# Designing a minibinder for a Dinghuibacter adhesin-like protein

The target is a putative autotransporter adhesin-like protein from Dinghuibacter, possibly a single domain of it: MKRLLAALSLVVLASCHFGPYHVVRGNGSVQKEERKVGEFKRVDVRGFFNVYVTQGSDYKVELEGESNLLQYITTRVDGNRLIISTENAVDLTTNNDLNAYVTLPETDEVVLSGSGNIISQNTLSSPNPMSFSLNGSGDVKVAVDAPKVETSLAGSGKLALSGQTRDLKVDIAGSGTFSGDSLKSENGKVSIMGSGSAYIFSSVSLDVTIGGSGDVYYWGDPSISQHVYGSGSLNKR

The starting binder has 83 residues: MSVKLEIYEELEKVVRPGMPVEEYKRRLREVLRRNPELAERLKREARENPAVVGGIAYAFEDNIILRGRDPIEVVEEVLRELD

In silico complex, binder last:
Amino acid sequence: MKRLLAALSLVVLASCHFGPYHVVRGNGSVQKEERKVGEFKRVDVRGFFNVYVTQGSDYKVELEGESNLLQYITTRVDGNRLIISTENAVDLTTNNDLNAYVTLPETDEVVLSGSGNIISQNTLSSPNPMSFSLNGSGDVKVAVDAPKVETSLAGSGKLALSGQTRDLKVDIAGSGTFSGDSLKSENGKVSIMGSGSAYIFSSVSLDVTIGGSGDVYYWGDPSISQHVYGSGSLNKR
Amino acid sequence: MSVKLEIYEELEKVVRPGMPVEEYKRRLREVLRRNPELAERLKREARENPAVVGGIAYAFEDNIILRGRDPIEVVEEVLRELD
Repeated sequence: MKRLLAALSLVVLASCHFGPYHVVRGNGSVQKEERKVGEFKRVDVRGFFNVYVTQGSDYKVELEGESNLLQYITTRVDGNRLIISTENAVDLTTNNDLNAYVTLPETDEVVLSGSGNIISQNTLSSPNPMSFSLNGSGDVKVAVDAPKVETSLAGSGKLALSGQTRDLKVDIAGSGTFSGDSLKSENGKVSIMGSGSAYIFSSVSLDVTIGGSGDVYYWGDPSISQHVYGSGSLNKR
Repeated sequence: MSVKLEIYEELEKVVRPGMPVEEYKRRLREVLRRNPELAERLKREARENPAVVGGIAYAFEDNIILRGRDPIEVVEEVLRELD
């Protein structure tokens, strides 16, 4: 009994990573829970969630995860921004994915901060500019159709866009990857600081600035303007 | 060059693997104090787009020991201290 309790304590201690306050482990019992929210045009995901975004006529948010963890996941609309995050001072350990299914009619902005994922389930189209930001080590994969697309990648994650736009701006800080070879653009502007990579299609013009050892790979036959201030390169494919 | 990229360049000079979050805050504060025009651009852009703030915090996530702290909140605390 005492030695078994000591062994269990060591296992619990080894599996409990430091948190400043407390750790909650998933119970293995996956459930779905609808979250009532207002209208929004911006999706802001903070943490390790898998978020599936659908363009549709409703405003809807549904969570899916281990039932004892859902209470620690907050969903709120602040102004025009849906924020999905965890409560402060809680460190969640999951045995199953934490998923959110988000529907909105028109998207202005998608932000992922952390190690999670954002995936579109259809094309996010708008007559207005759209922006996509990935901060951290997560992944974003979205099909888009908009007149202007701005992207920002900070950290080591992967931001992948497909579809079409006229004007594409790509800013990378860190070691992450922008994959846009399936995103048809006319005018591209790419800025990389660090060792990251960008894959881009431009048909009319491409302006590239590299301030480190990162690389840009491009398709199409655009007019090129390049400013490479390190050991990186611009490579035609 | 975007404000996020300019701040990344300054922080890269001082951020090191294993940095405690409170040290990261001190270093970010020092960068912003020494670059007041950049700090004002950051505060302005952060009101319009929180992704800029996230970029600063998460660009170095592998180097910072956060211990459950929200990286965005960490940077926002520094910005509030500069008002």

The site spans neighbouring target strands and loops rich in glycine and serine. The binder's first helix lies against target Ser152, Ala173 and Met193, its fourth against Val111, Ser113 and Asn135. All structures and outcomes here are computed, not measured. Each candidate is compared with the template, the best design so far.

## 1. Lys4→Phe + Tyr8→Arg

Binder Lys4 hydrogen-bonds to target Ser152, and Tyr8 rests on target Ala173, Gly174 and Met193. What if ring and charge trade places?

Predicted affinity falls sharply, and the model cannot place the binder reliably. Arginine may suit that uncharged patch poorly, but either edit could be responsible.

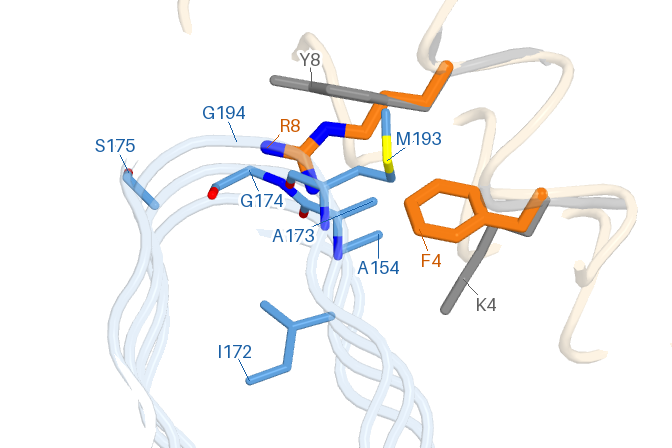
Lys4→Phe + Tyr8→Arg laid onto the template's pose near target Ala154, Ala173 and Met193, with old side chains gray, new ones orange and target residues blue. Dashes in these pictures mark polar contacts in a single prediction; the text counts only contacts that most of the models share.

## 2. Tyr58→Ile + Ile72→Leu

Binder Tyr58 covers target Ser113, Gly114, Asn135 and Gly136, while Ile72 meets target Arg46. Can other hydrophobic side chains stand in?

This candidate is expected to be a much weaker binder, with no dependable pose. Isoleucine probably cannot cover a flat surface as a ring does, though the edits are not separated.

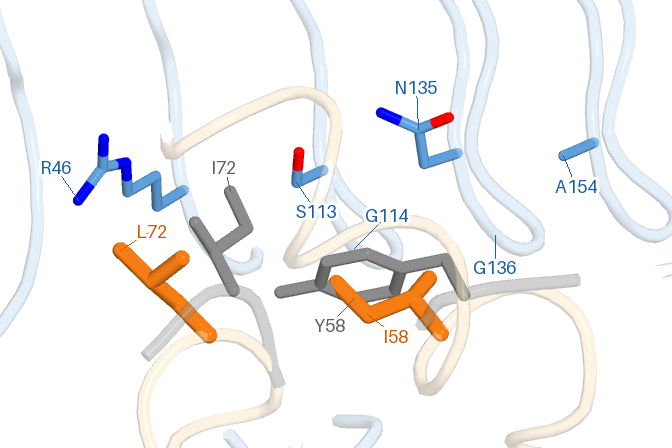
Tyr58→Ile + Ile72→Leu near target Arg46, Ser113 and Asn135.

## 3. Glu61→Asp

Binder Glu61 touches target Gly136 and hydrogen-bonds to the Ser137 backbone. Does its length matter?

Predicted affinity holds about level, so the template stays. Asp61 only grazes these loops, but binder Arg67 and Gly68 gain contacts with target Tyr21 and Ala89, perhaps compensating.

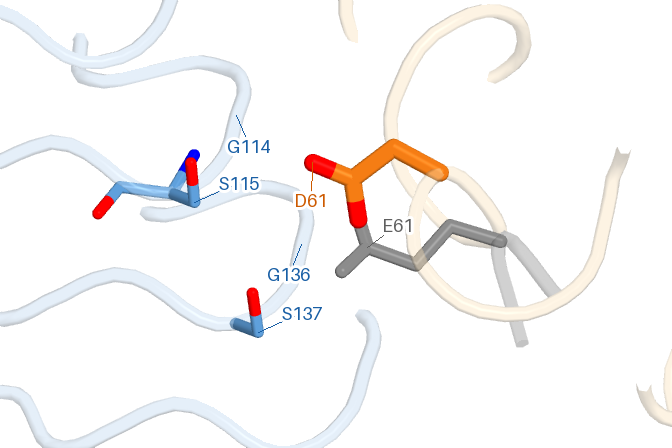
Glu61→Asp beside target Gly114, Ser115, Gly136 and Ser137.

## 4. Lys4→Arg + Tyr58→Glu

What happens when the binder's partner for target Ser152 grows longer, and its ring over target Gly114 and Gly136 becomes an acid?

The pair is expected to hurt badly, and no trustworthy pose emerges. Both candidates lacking Tyr58 have fared this way, which casts suspicion on losing it.

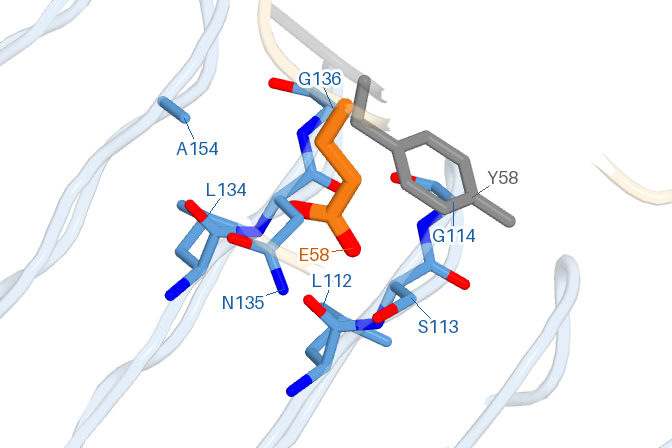
Tyr58→Glu laid onto the template's pose near target Ser113, Gly114 and Asn135.

## 5. Lys4→Phe

Can the binder give up just the hydrogen bond from Lys4 to target Ser152?

Predicted affinity is essentially unchanged, and the template stands. Phe4 settles against target Ala154 and Ala173, plausibly trading a polar contact for nonpolar ones. This points to Tyr8→Arg as the main problem in candidate 1.

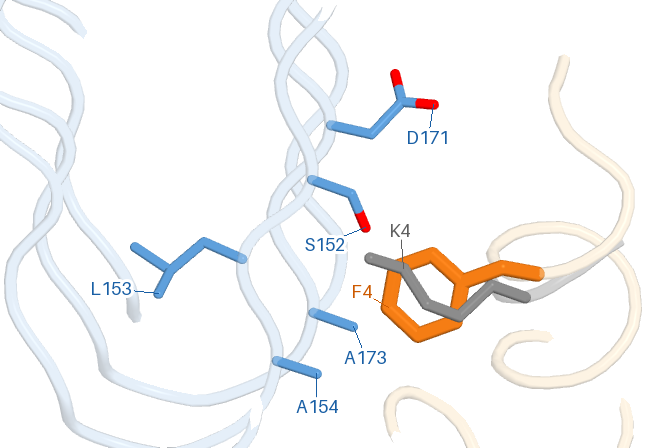
Lys4→Phe near target Ser152, Ala154 and Ala173.

## 6. Leu5→Ile + Asp70→Met

Binder Leu5 lies against target Asp171, Ala173, Ser191 and Met193, while Asp70 brushes target Asn88. How do an isomer and a nonpolar replacement fare?

Together they are expected to hurt. Met70 reaches target Arg46, but Ile5 loses Ala173 and Ser191, and binder Asn49 loses its hydrogen bond to target Glu109. Isoleucine's earlier branching may fit less well, though neither edit is tested alone.

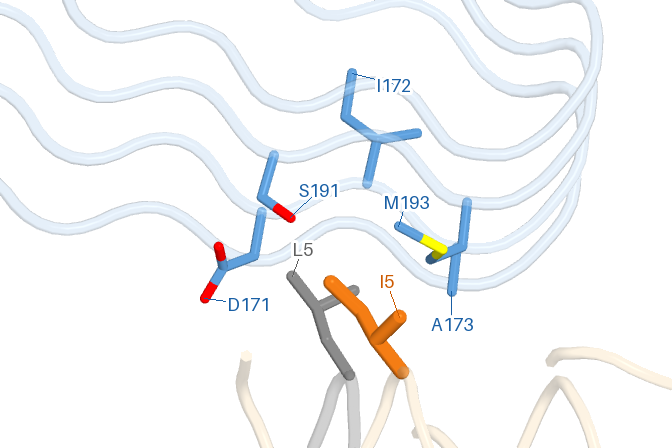
Leu5→Ile near target Asp171, Ala173, Ser191 and Met193.

## 7. Tyr58→Phe

Does the binder's ring over target Ser113 and Asn135 need its hydroxyl?

Without it, predicted affinity falls steeply and the pose becomes uncertain. A ring alone seems insufficient. The hydroxyl may suit these polar neighbours, but no hydrogen bond from it is modelled, so the contacts leave this unexplained.

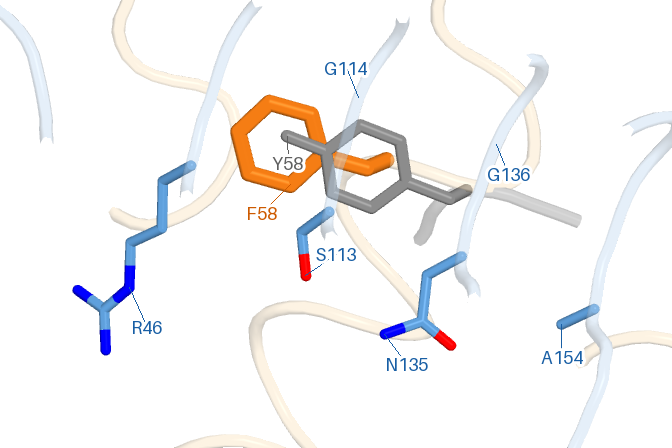
Tyr58→Phe near target Ser113, Gly114, Asn135 and Gly136.

## 8. Ala51→Asp + Asp62→Glu

Binder Ala51 sits on target Val111, and Asp62 has no lasting target contact. What do a new acid and a longer one bring?

The candidate is expected to be a much stronger binder and becomes the template. Glu62 hydrogen-bonds to target Ser137, probably thanks to its extra reach, while Asp51 lightly touches target Glu109, Val111 and Ser133. Binder Tyr8 gains target Ala154 and Gly68 forms a backbone hydrogen bond with target Ala89, though Asn49 loses its bond to Glu109. The credit cannot be divided.

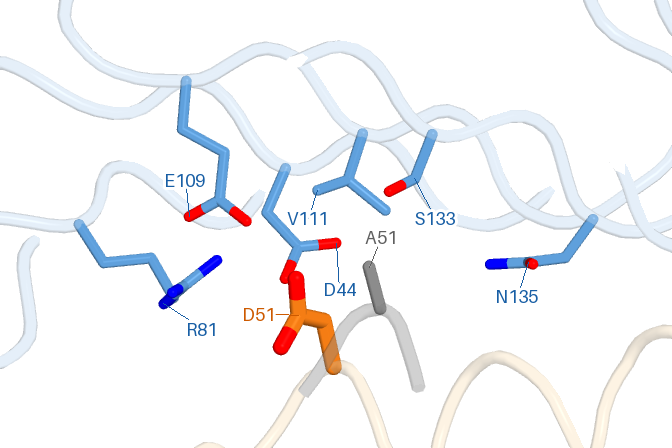
Ala51→Asp near target Glu109, Val111, Ser133 and Asn135.

## 9. Gly54→Ala

Binder Gly54 skims target Ser113 and Asn135. Is there room for a methyl group?

The edit is expected to help and is carried forward. Ala54 makes the same faint contacts, so the benefit may come from steadying the fourth helix, since alanine favors helices more than glycine does.

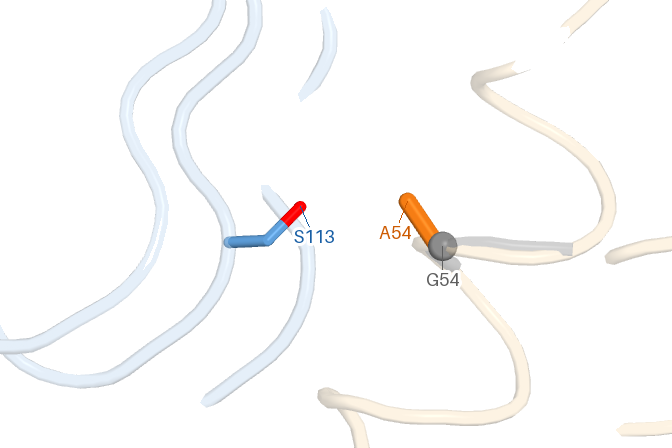
Gly54→Ala beside target Ser113.

## 10. Glu9→Leu + Glu61→Asp

Binder Glu9 contacts target Ala173 and Met193 and hydrogen-bonds to the Gly174 backbone. Glu61 now only brushes target Gly114 and Ser115. What follows when both change?

Predicted affinity rises, and both edits join the template. Leu9 gives up the hydrogen bond but keeps Ala173 and Met193, natural partners for a nonpolar side chain. Asp61 nestles against target Gly114 and Gly136, hydrogen-bonding to the Ser115 and Ser137 backbones and the Ser137 side chain. Still, this edit was neutral in candidate 3, so those bonds may not explain the gain.

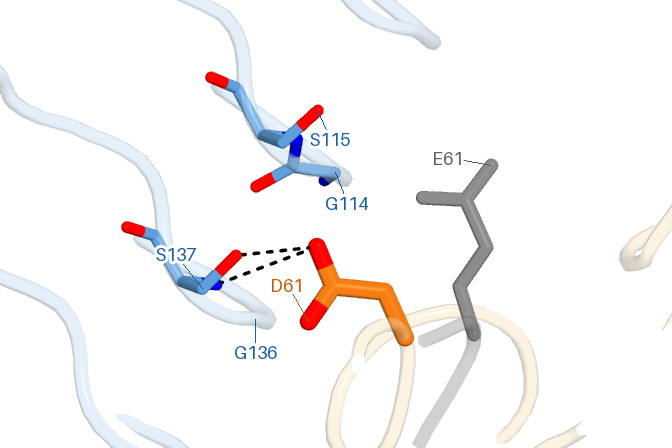
Glu61→Asp among target Gly114, Ser115, Gly136 and Ser137.

## 11. Asn49→Leu + Pro50→Leu

Binder Pro50 rests against target Arg81, which Asn49 just reaches. Do leucines suit the start of the fourth helix?

A much weaker binder is expected. Leu49 finds no stable partner, and Leu50 merely grazes target Arg46. Binder Asp51 loses the hydrogen bonds to target Ser133 and Asn135 that it makes in the current template. Asparagine followed by proline often starts a helix, so replacing them may unsettle this one.

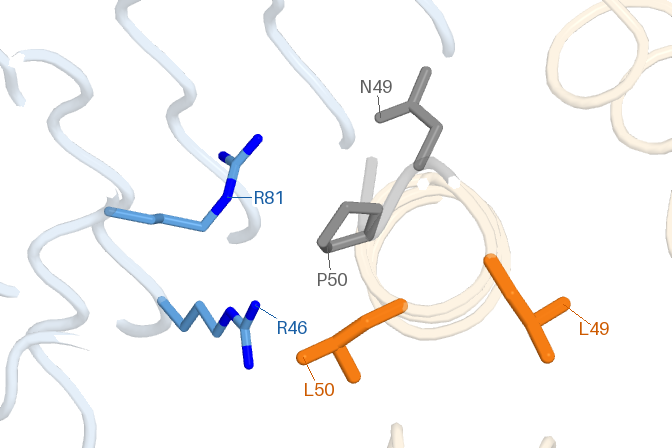
Asn49→Leu + Pro50→Leu near target Arg46 and Arg81.

## 12. Asp51→Val

Binder Asp51 touches target Val111 besides bonding to Ser133 and Asn135. Would a nonpolar side chain serve?

Predicted affinity falls. Val51 keeps Val111 but cannot make those hydrogen bonds, and binder Tyr58, Ala59 and Asp61 lose target Asn135, Ala154 and Gly136, respectively. The aspartate probably helps position the whole helix.

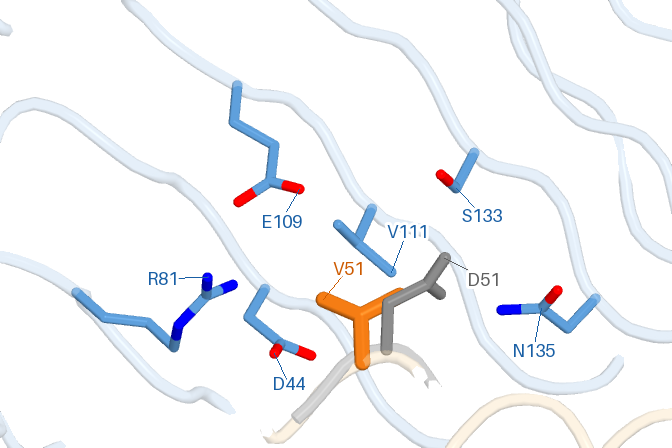
Asp51→Val near target Val111, Ser133 and Asn135.

## 13. Asp61→Val

How much rides on binder Asp61's hydrogen bonds to target Ser115 and Ser137?

The edit is expected to make little difference, and the template keeps Asp61. Yet Val61 has no persistent target contact, and binder Tyr58, Glu62 and Asp70 lose contacts too. Perhaps these exposed bonds barely repay the cost of displacing water. Leu9 now looks the likelier source of candidate 10's gain.

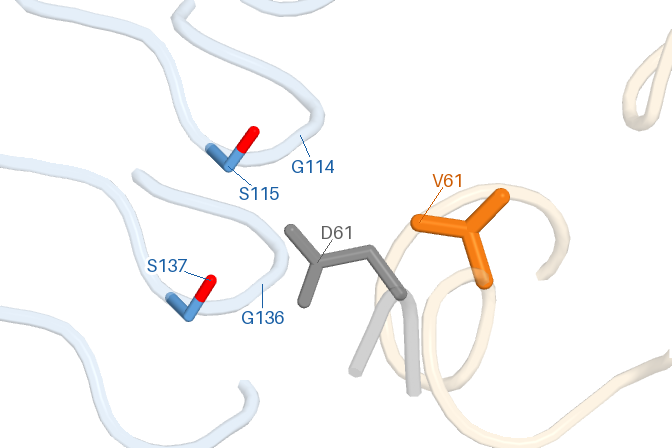
Asp61→Val beside target Ser115, Gly136 and Ser137.

## 14. Ala54→Arg

Binder Ala54 sits lightly by target Ser113 and Asn135. What does a long, charged side chain do here?

It is expected to hurt greatly. Arg54 reaches target Val111 and forms a salt bridge with Asp44, but comes close to target Arg46 and Arg81, while binder Pro50 loses Arg81. Repulsion and bulk probably outweigh the bridge.

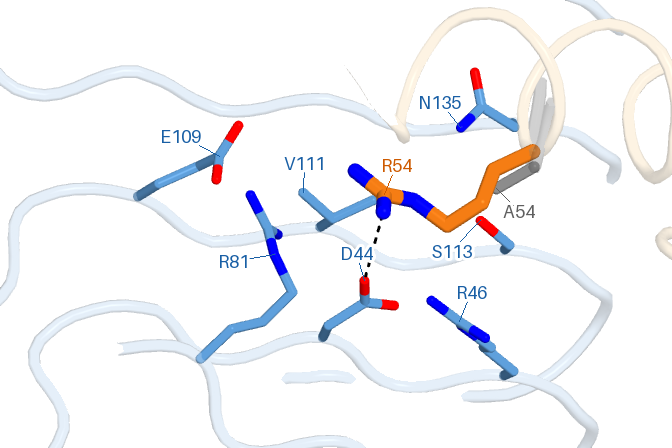
Ala54→Arg near target Asp44, Arg46, Arg81 and Val111.

## 15. Lys4→Arg

Binder Lys4 now hydrogen-bonds to target Asn135 and Ser152. Is arginine interchangeable with it?

Predicted affinity falls, although Arg4 keeps both bonds. It also presses against Asn135, while binder Asp51 and Tyr58 lose that residue and Asp51 loses target Ser133. Since phenylalanine was tolerated in an earlier template, the likely problem is intrusion on Asn135 rather than size alone.

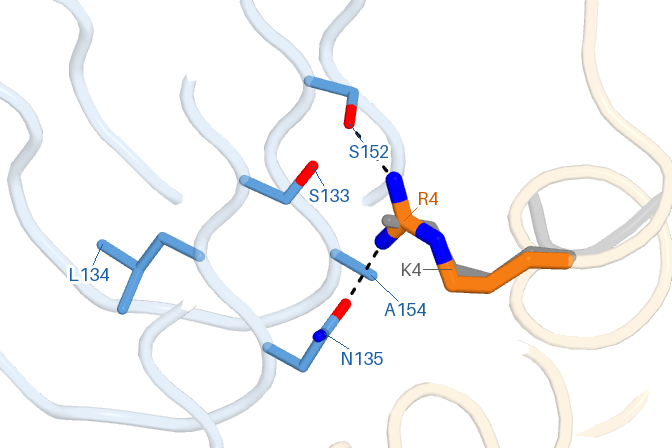
Lys4→Arg near target Ser133, Asn135 and Ser152.

## What this target wants

The best design is candidate 10, carrying Glu9→Leu + Ala51→Asp + Gly54→Ala + Glu61→Asp + Asp62→Glu: MSVKLEIYLELEKVVRPGMPVEEYKRRLREVLRRNPELAERLKREARENPDVVAGIAYAFDENIILRGRDPIEVVEEVLRELD

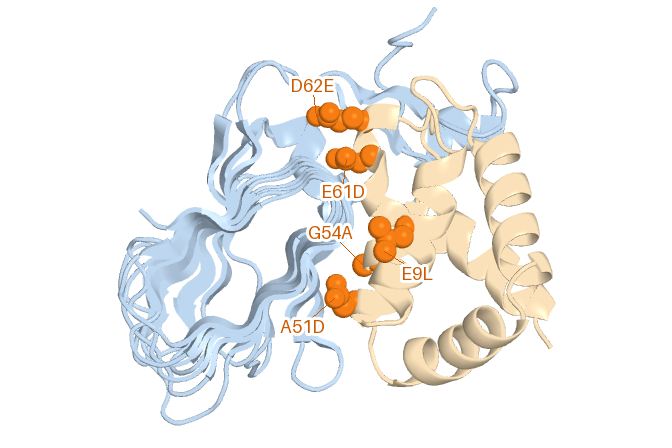
The final complex, with the target pale blue, the binder pale orange and side chains that differ from the start as orange spheres.

This design has a confidently modelled interface and is expected to be a much stronger binder than the start.

On the binder's first helix, the predictions favor Leu5, Tyr8 and Leu9 over the target patch formed by Ala154, Ala173 and Met193. On the fourth, they favor tyrosine specifically at 58, aspartate at 51 to bond with target Ser133 and Asn135, and a small alanine at 54. Binder Glu62, which reaches target Ser137, and the Asn49 and Pro50 pair also appear worth keeping, though none was tested alone.

Binder position 61 is forgiving, and position 4 accepts lysine or, in the starting design, phenylalanine. The predictions disfavor arginine at 4, at 54 near the target's own arginines, and probably at 8, along with edits that pull the binder's fourth helix away from target Asn135.